Student: How does a binder hold a surface where greasy side chains lie beside polar groups that need partners once water is displaced? That is the problem on this bacterial HPr domain-containing protein.

The target sequence: MAEKRITIKNKSGLHARPAAIFVQVANKYDSEIIVKKGKLEINGKSIMGILMLAAGKGSQVTLKVDGEDAEKAMAELEQVLAGELEEK

The starting minibinder, 89 residues long: QDDDDDDEDEDEEQEDLLILFRLLLQQLIKEVIKLKKNGGDKKTIKKTVAYTLYRIFDEFKDDAKDEDLKEEIDEIVKKYWKKILKILS

Predicted complex (target, then binder):
């Protein structure tokens, strides 16, 4: 199980476009993926969950990944949250 | 002639935008079906989905640079909302 606290660096936060990419990437892996903000835990493979998290720029989320491909999943998902996408 | 070369660069970005938008809406549909199947409250699901659609719509419409694309996003949202309402009915 891998667990990491990540600061959201996308200018608009975890809005619909980065959220879609996160979910798409998350679904590539067999690992279980949980995203936590405060007391709220959501399934990282769920688009409704990710968007309900309402993680704005500078928010800290905890990414929990458990599975055989967890290290690869963590690395790629961390890149998505670090703002590897184009920002306006 | 207004030129296909200009359109070609913007078209690739705008086509990627629509692909991602449709993917998001398909993911949303799958989640709504799952929530209803698991006995979720229809009112709560409808409110959550409406909020989610609004956020998706607002962002993708902002990213669309061209009025025809904005109109296409509007039509897609209306179509998926109707589909969601049928699932929840």
């Amino acid at each position: 199980m891998a667990e990491k606290r990540i600061t959201i660096k996308n200018k608009s936060g975890l809005h619909a476009r980065p959220a879609a990419i996160f979910v798409q990437v998350a679904n590539k892996y067999d690992s279980e993926i949980i995203v936590k903000k405060g007391k709220l835990e959501i399934n990282g493979k769920s688009i409704m969950g990710i968007l309900m998290l309402a993680a704005g720029k500078g928010s800290q989320v905890t990414l929990k990944v458990d599975g055989e491909d967890a290290e690869k999943a963590m690395a790629e998902l961390e890149q998505v949250l670090a703002g590897e996408l184009e920002e306006k | 002639q207004d030129d296909d070369d200009d359109d070609e660069d913007e078209d690739e970005e705008q086509e990627d935008l629509l692909i991602l938008f449709r993917l998001l809406l398909q993911q949303l549909i799958k989640e709504v079906i799952k929530l209803k199947k698991n006995g979720g409250d229809k009112k709560t699901i409808k409110k959550t989905v409406a909020y989610t659609l609004y956020r998706i719509f607002d962002e993708f419409k902002d990213d669309a640079k061209d009025e025809d694309l904005k109109e296409e996003i509007d039509e897609i949202v209306k179509k998926y909302w109707k589909k969601i309402l049928k699932i929840l009915s």

Tutor: Two binder helices face the site, and they must suit both kinds of chemistry. The structures and outcomes we discuss are computed, so they are plausible predictions that no measurement has checked. I label the target's residues as such; all others are the binder's.

Student: On the first helix, L35 grazes target M48. On the second, R55 rests on target L51 and hydrogen-bonds to its backbone. Would ordering L35R/R55K give me a better binder?

Tutor: No, a predicted equivalent, so the start remains the running best. R35 lies against target M48, while K55 has no lasting contact. A gain may offset a loss, or neither may matter much.

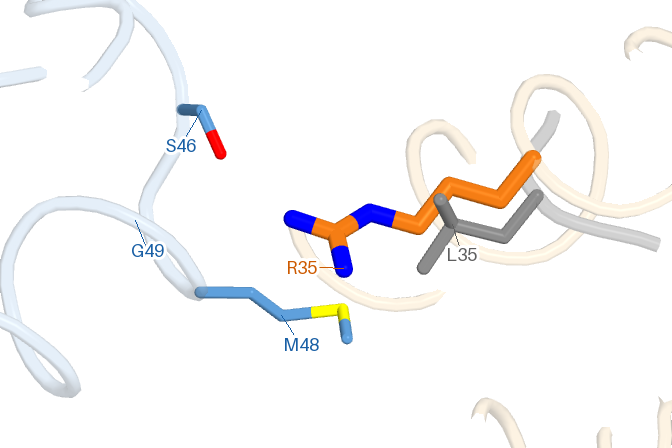
L35R near target S46, M48 and G49, with the old side chain gray, the new one orange and target residues blue. The close-ups each come from a single predicted structure, whose polar contacts are dashed; the text follows the consensus of the predictions, so the two can differ.

Student: L17 brushes target R17, L24 covers target A16, A20 and I47, and L28 meets target I47 and M48. Would L17Q/L24R/L28I impair recognition?

Tutor: Yes, predicted recognition suffers, and the variant is dropped. It has no reliable placement, but I suspect that arginine's charge is unwelcome on the nonpolar patch under position 24.

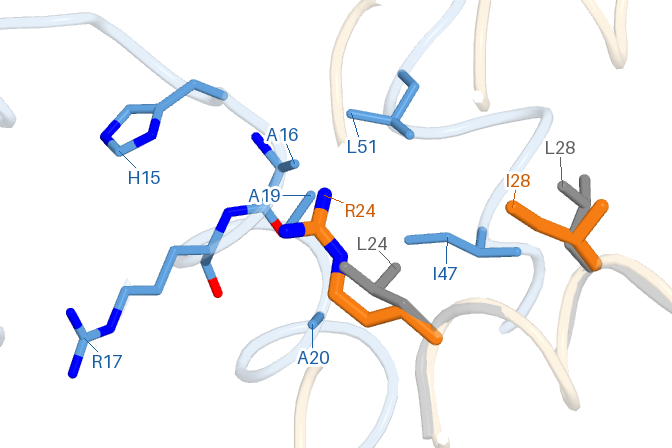
L24R/L28I laid onto the earlier design's pose, near target A16, A20 and I47.

Student: E13 has no stable partner, and I56 leans on target L51. Could E13K/I56L cost some grip?

Tutor: No, the modelled grip stays about the same, and we keep the start. K13 skims target R17, while T48 loses target M52. L56 still meets target L51, so either hydrophobic isomer seems to serve.

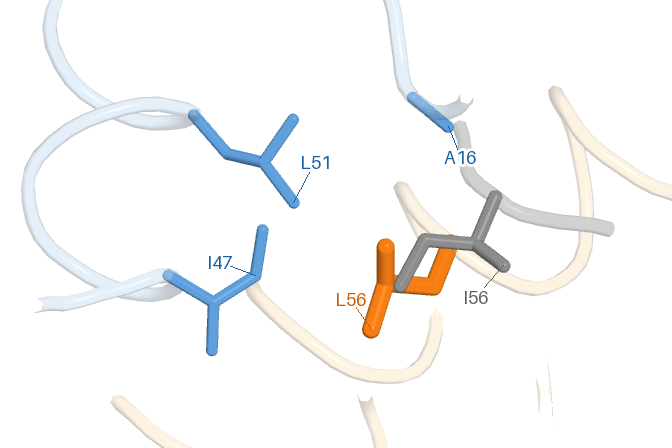
I56L beside target A16, I47 and L51.

Student: L23 touches target Q24, and L17 only brushes target R17. Should L17P/L23F bind worse than the running best?

Tutor: No, it is predicted to bind better, and becomes the running best. F23 spans target V23 and Q24, although P17 has no steady contact and T48 loses target M52. The broader ring plausibly helps, but this step cannot separate the substitutions.

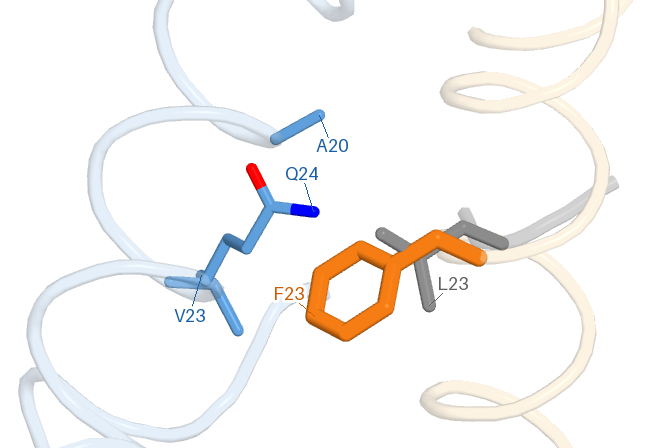
L23F beside target A20, V23 and Q24.

Student: With F23 on target V23 and Q24, and L24 on target A16, A20 and I47, would F23T/L24Y leave binding unaffected?

Tutor: No, predicted binding drops sharply, so neither stays. No convincing pose emerges. Threonine may give up the ring's coverage, while tyrosine may be too bulky at 24.

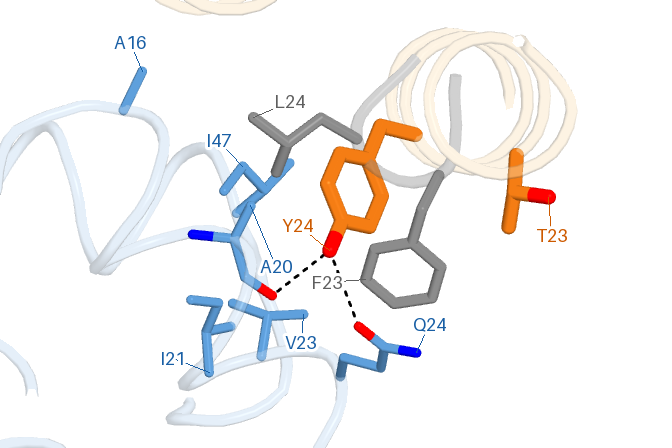
F23T/L24Y near target A16, A20, V23, Q24 and I47.

Student: L20 now touches target R17, A20 and I21, T52 meets target M48, and I56 meets target L51. Would L20Y/T52V/I56R be a better binder to order?

Tutor: No, it is predicted to be worse, and we pass it over. Its placement is uncertain. Putting a charge against target L51 could be costly, though any of the three might contribute.

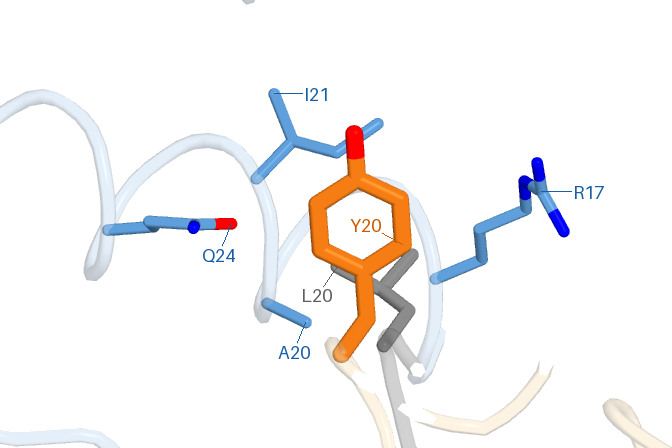
L20Y near target R17, A20, I21 and Q24.

Student: E31 hydrogen-bonds to target S46 and lies against target M48, which L35 grazes. Suppose I say E31Q/L35I impairs recognition. True?

Tutor: True in the prediction, so the running best stands. There are no dependable contacts to read, but a neutral amide may be a poorer partner for the serine's surroundings than a carboxylate.

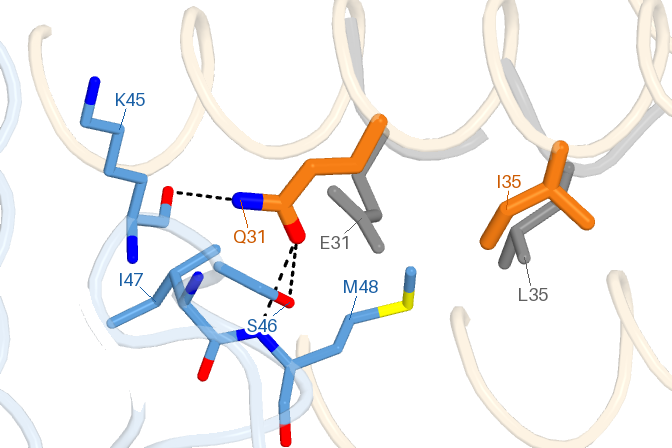
E31Q/L35I near target K45, S46, I47 and M48.

Student: R55 bonds to the backbone of target L51. E59 touches target H15 and bonds to the backbone of target A16 and R17, both of which F60 contacts. Could R55P/E59D/F60K loosen the grip?

Tutor: Yes, the computed grip loosens greatly, and we discard them. With no trustworthy pose, I can only infer that proline disrupts the second helix, or that the other substitutions disturb its bonding and packing.

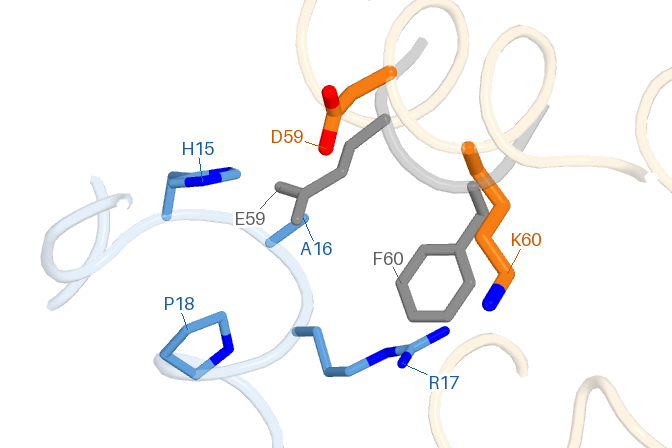
E59D/F60K near target H15, A16, R17 and P18.

Student: L24 sits on target A16, A20 and I47, and E59 bonds to the target backbone nearby. Should L24F/E59K bind worse than the running best?

Tutor: Yes, far worse by prediction, with no credible pose, so it is set aside. Lysine cannot accept hydrogen bonds from backbone NH groups as glutamate does, and phenylalanine may crowd position 24.

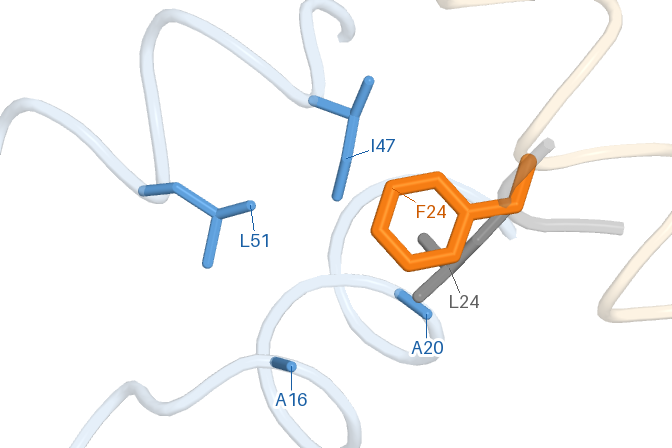
L24F near target A16, A20, I47 and L51.

Student: L28 rests on target M48, and R55 bonds to the backbone of target L51. Is it true that L28M/R55M leaves binding unaffected?

Tutor: Yes, predicted binding is essentially unchanged, and so we keep the running best. M28 still meets target M48, while M55 merely grazes target L51. The arginine's hydrogen bond therefore looks dispensable.

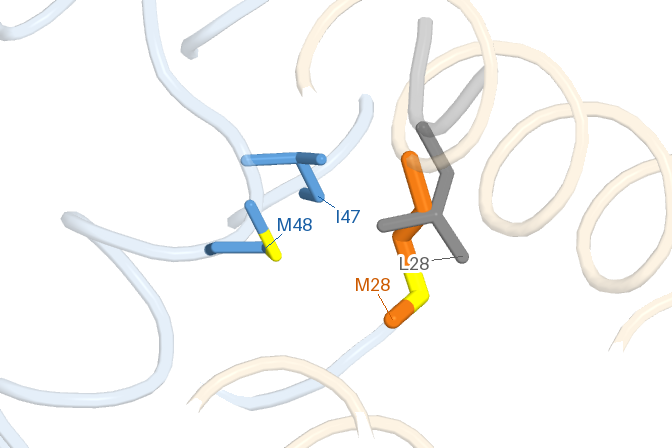
L28M beside target I47 and M48.

Student: E31 bonds to target S46, and E59 to the backbone of target A16 and R17. Would ordering E31N/E59S get me a better binder?

Tutor: No, expect a far worse one, which we leave behind. It cannot be placed reliably. Both acids become shorter and neutral, probably weakening two separate polar attachments at once.

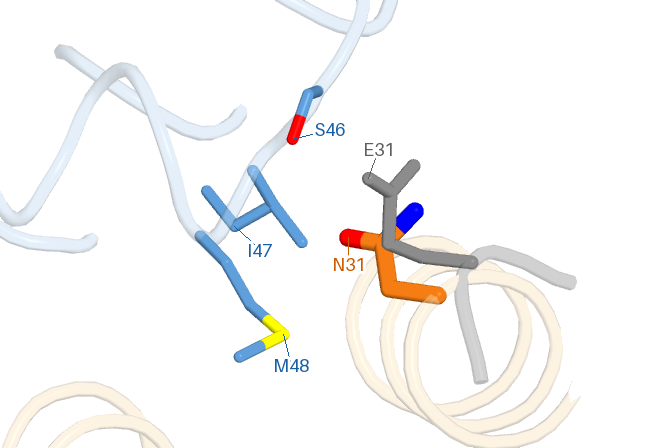
E31N near target S46, I47 and M48.

Student: L24 covers target A16, A20 and I47, L35 grazes target M48, and R55 bonds to target L51. Would L24N/L35F/R55A impair recognition?

Tutor: Yes, modelled recognition declines, so none is kept. N24 retains target A20 and I47 but loses target A16, and A55 only skims target A16 and L51. F35 settles on target M48, and F23 gains target N27. Burying a polar amide against nonpolar residues may outweigh those gains.

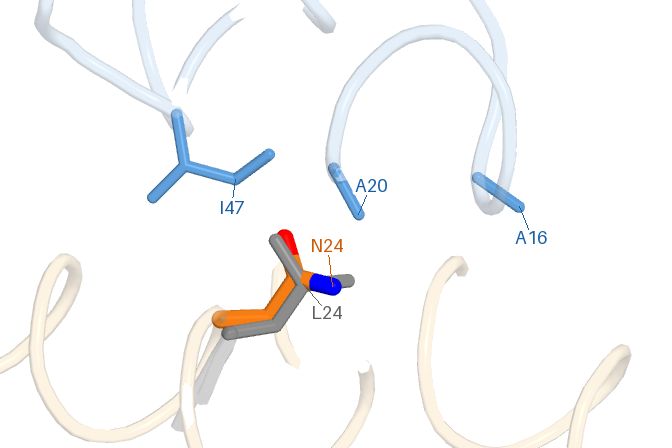
L24N beside target A16, A20 and I47.

Student: L20 contacts target R17, A20 and I21, while E31 engages target S46 and M48. Could L20I/E31I cost some grip?

Tutor: Yes, a great deal of the predicted grip, so we reject it. The pose is unresolved, but isoleucine's side chain cannot hydrogen-bond to target S46, which may leave that hydroxyl without a partner.

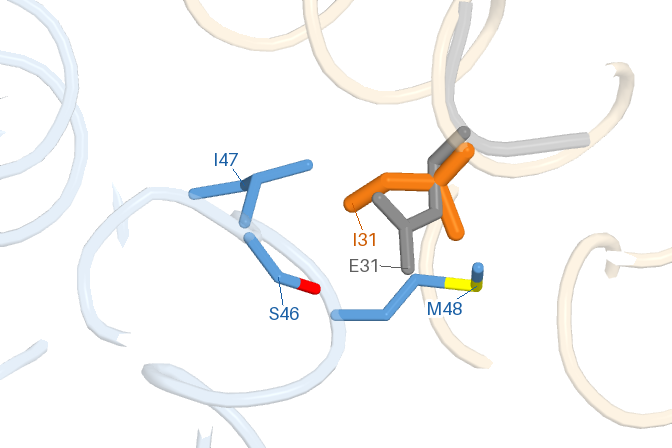
E31I laid onto the earlier design's pose, near target S46, I47 and M48.

Student: L28, E31 and T52 all touch target M48, and E31 also bonds to target S46. Should L28T/E31D/T52V bind worse than the running best?

Tutor: No, it is expected to bind better, and all three carry forward. D31 keeps those contacts and adds hydrogen bonds to the backbone of target I47 and M48. T28 holds target M48, and V52 covers target M48, L51 and M52. Q27 also gains target I47, and T48 regains target M52.

The shorter acid probably fits the start of a target helix, where backbone NH groups lack partners, while valine suits the greasy patch alongside. T52V also appeared in a losing combination, so the credit stays with the set.

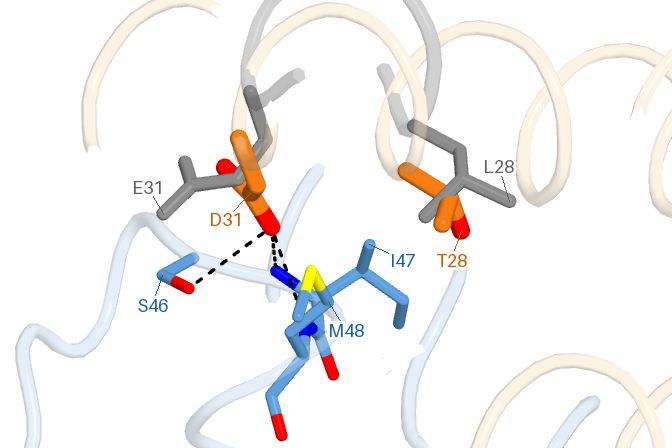
L28T/E31D beside target S46, I47 and M48.

Student: F23 now covers target A20, V23 and Q24, and V52 covers target M48, L51 and M52. E59 bonds to target H15 and the adjoining backbone. Would F23M/V52I/E59Q leave binding unaffected?

Tutor: No, computed binding falls steeply, and the running best stays. No clear pose explains it. Losing the charge at 59 is one suspect, alongside losing the ring at 23 or crowding at 52.

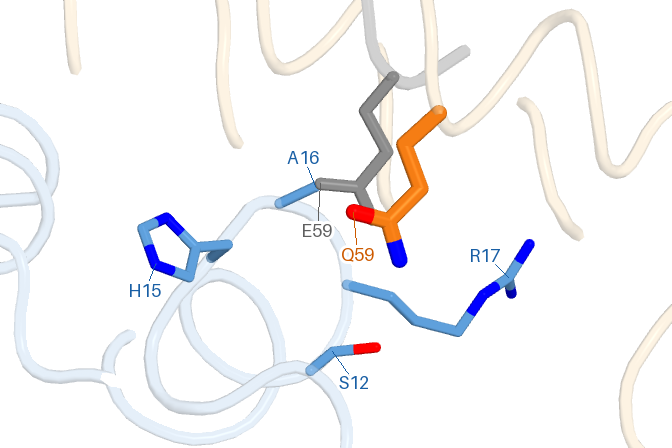
E59Q near target S12, H15, A16 and R17.

Student: V49 presses on target M48, and Y51 on target M52. Would ordering V49A/Y51I give me a better binder?

Tutor: Yes, a better one by prediction, and it becomes the running best. A49 hardly reaches target M48, while I51 keeps target M52. Smaller side chains might accommodate the methionines more comfortably, but the contacts do not explain the gain.

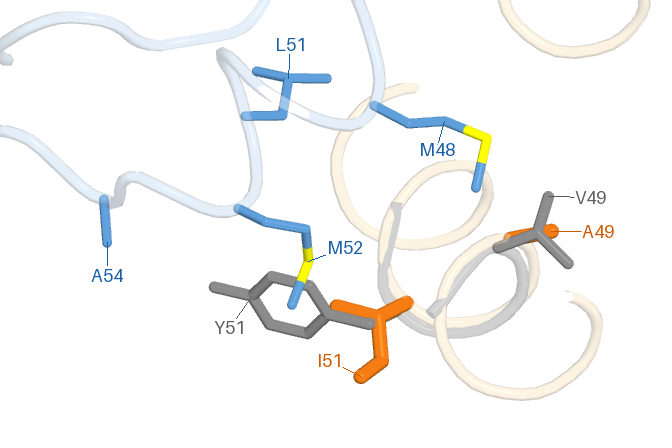
V49A/Y51I near target M48, L51 and M52.

Student: L20 now just brushes target R17, A20 and Q24. E59 bonds to target H15 and the backbone of target A16 and R17. L20D/E59D would impair recognition: true?

Tutor: True, predicted recognition weakens, so we drop the pair. D20 skims target R17 and Q24, and D59 keeps only the hydrogen bond to target R17. The lost bonds could be responsible, as could a charge near the nonpolar target A20.

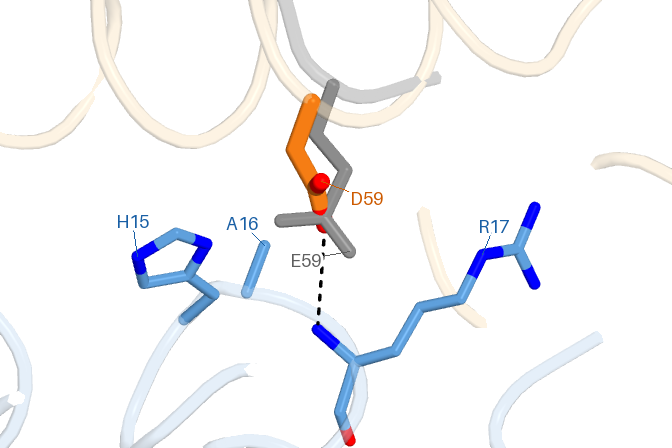
E59D beside target H15, A16 and R17.

Student: L24 lies on target A16, A20 and I47, while K30 has no regular partner. Could L24A/K30R cost some grip?

Tutor: No, the modelled grip tightens, and both are kept. A24 lightly touches target A20 and I47, R30 grazes target N27, and L20 now nestles against target A20 and I21. A small nonpolar residue at 24 may let the helix seat better. That fits the losses with larger or polar replacements, although no step isolates this position.

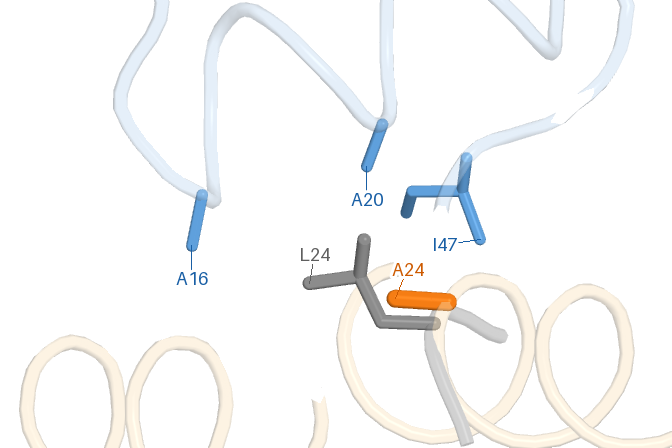
L24A beside target A16, A20 and I47.

Student: P17 has no steady contact, R55 bonds to target L51, and E59 bonds to target H15, A16 and R17. Should P17L/R55K/E59D bind worse than the running best?

Tutor: No, it is predicted to bind better, and takes over. L17 brushes target R17, and K55 skims target A16 and L51. This time D59 keeps the hydrogen bonds to target H15 and the backbone of target A16 and R17. Aspartate's fit apparently depends on the surrounding substitutions, and the contacts give no clear reason for the improvement.

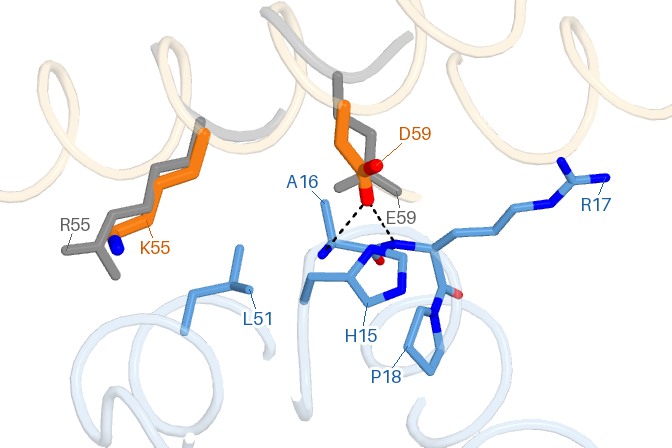
R55K/E59D near target H15, A16, R17 and L51.

Student: Which design is best overall?

Tutor: That one, predicted to bind far better than the start, with a confidently modelled interface. It carries L23F/L24A/L28T/K30R/E31D/V49A/Y51I/T52V/R55K/E59D, with position 17 back to leucine.

Its sequence: QDDDDDDEDEDEEQEDLLILFRFALQQTIRDVIKLKKNGGDKKTIKKTAAIVLYKIFDDFKDDAKDEDLKEEIDEIVKKYWKKILKILS

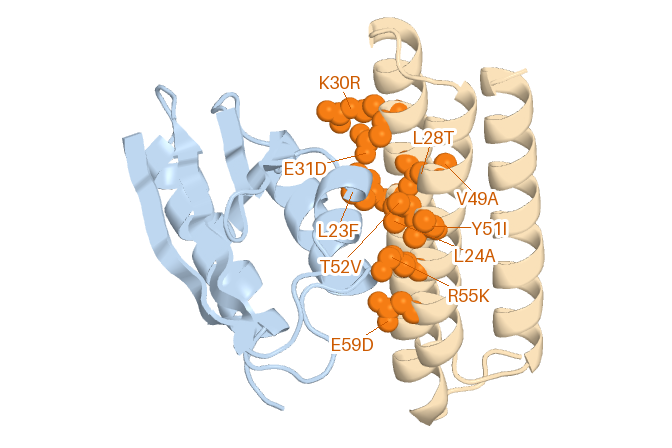
The whole final complex, with the target pale blue, the binder pale orange and side chains that differ from the start as orange spheres.

Student: So what does this target want from a binder?

Tutor: The predictions favor two carboxylates, each apparently capping the start of a target helix. D31 bonds to target S46 and the backbone of target I47 and M48. Position 59, glutamate or in the right setting aspartate, bonds to target H15 and the backbone of target A16 and R17. Nearby, D63 forms a salt bridge with target R17.

Around those acids, they favor fitted, mostly nonpolar packing. L20 and F23 cover target A20, I21, V23 and Q24, with a small alanine at 24 and Q27 hydrogen-bonding to target N27. T28, V32, L35, T48, I51 and V52 surround target M48 and M52, while I56 and F60 together cover target A16, R17 and L51. Position 55 can do without arginine.

They disfavor removing either acid, placing bulky or polar residues at 24, putting charges at 20, 56 or 60, and introducing proline within the second helix. Because those substitutions all came in combinations, each warning is an inference.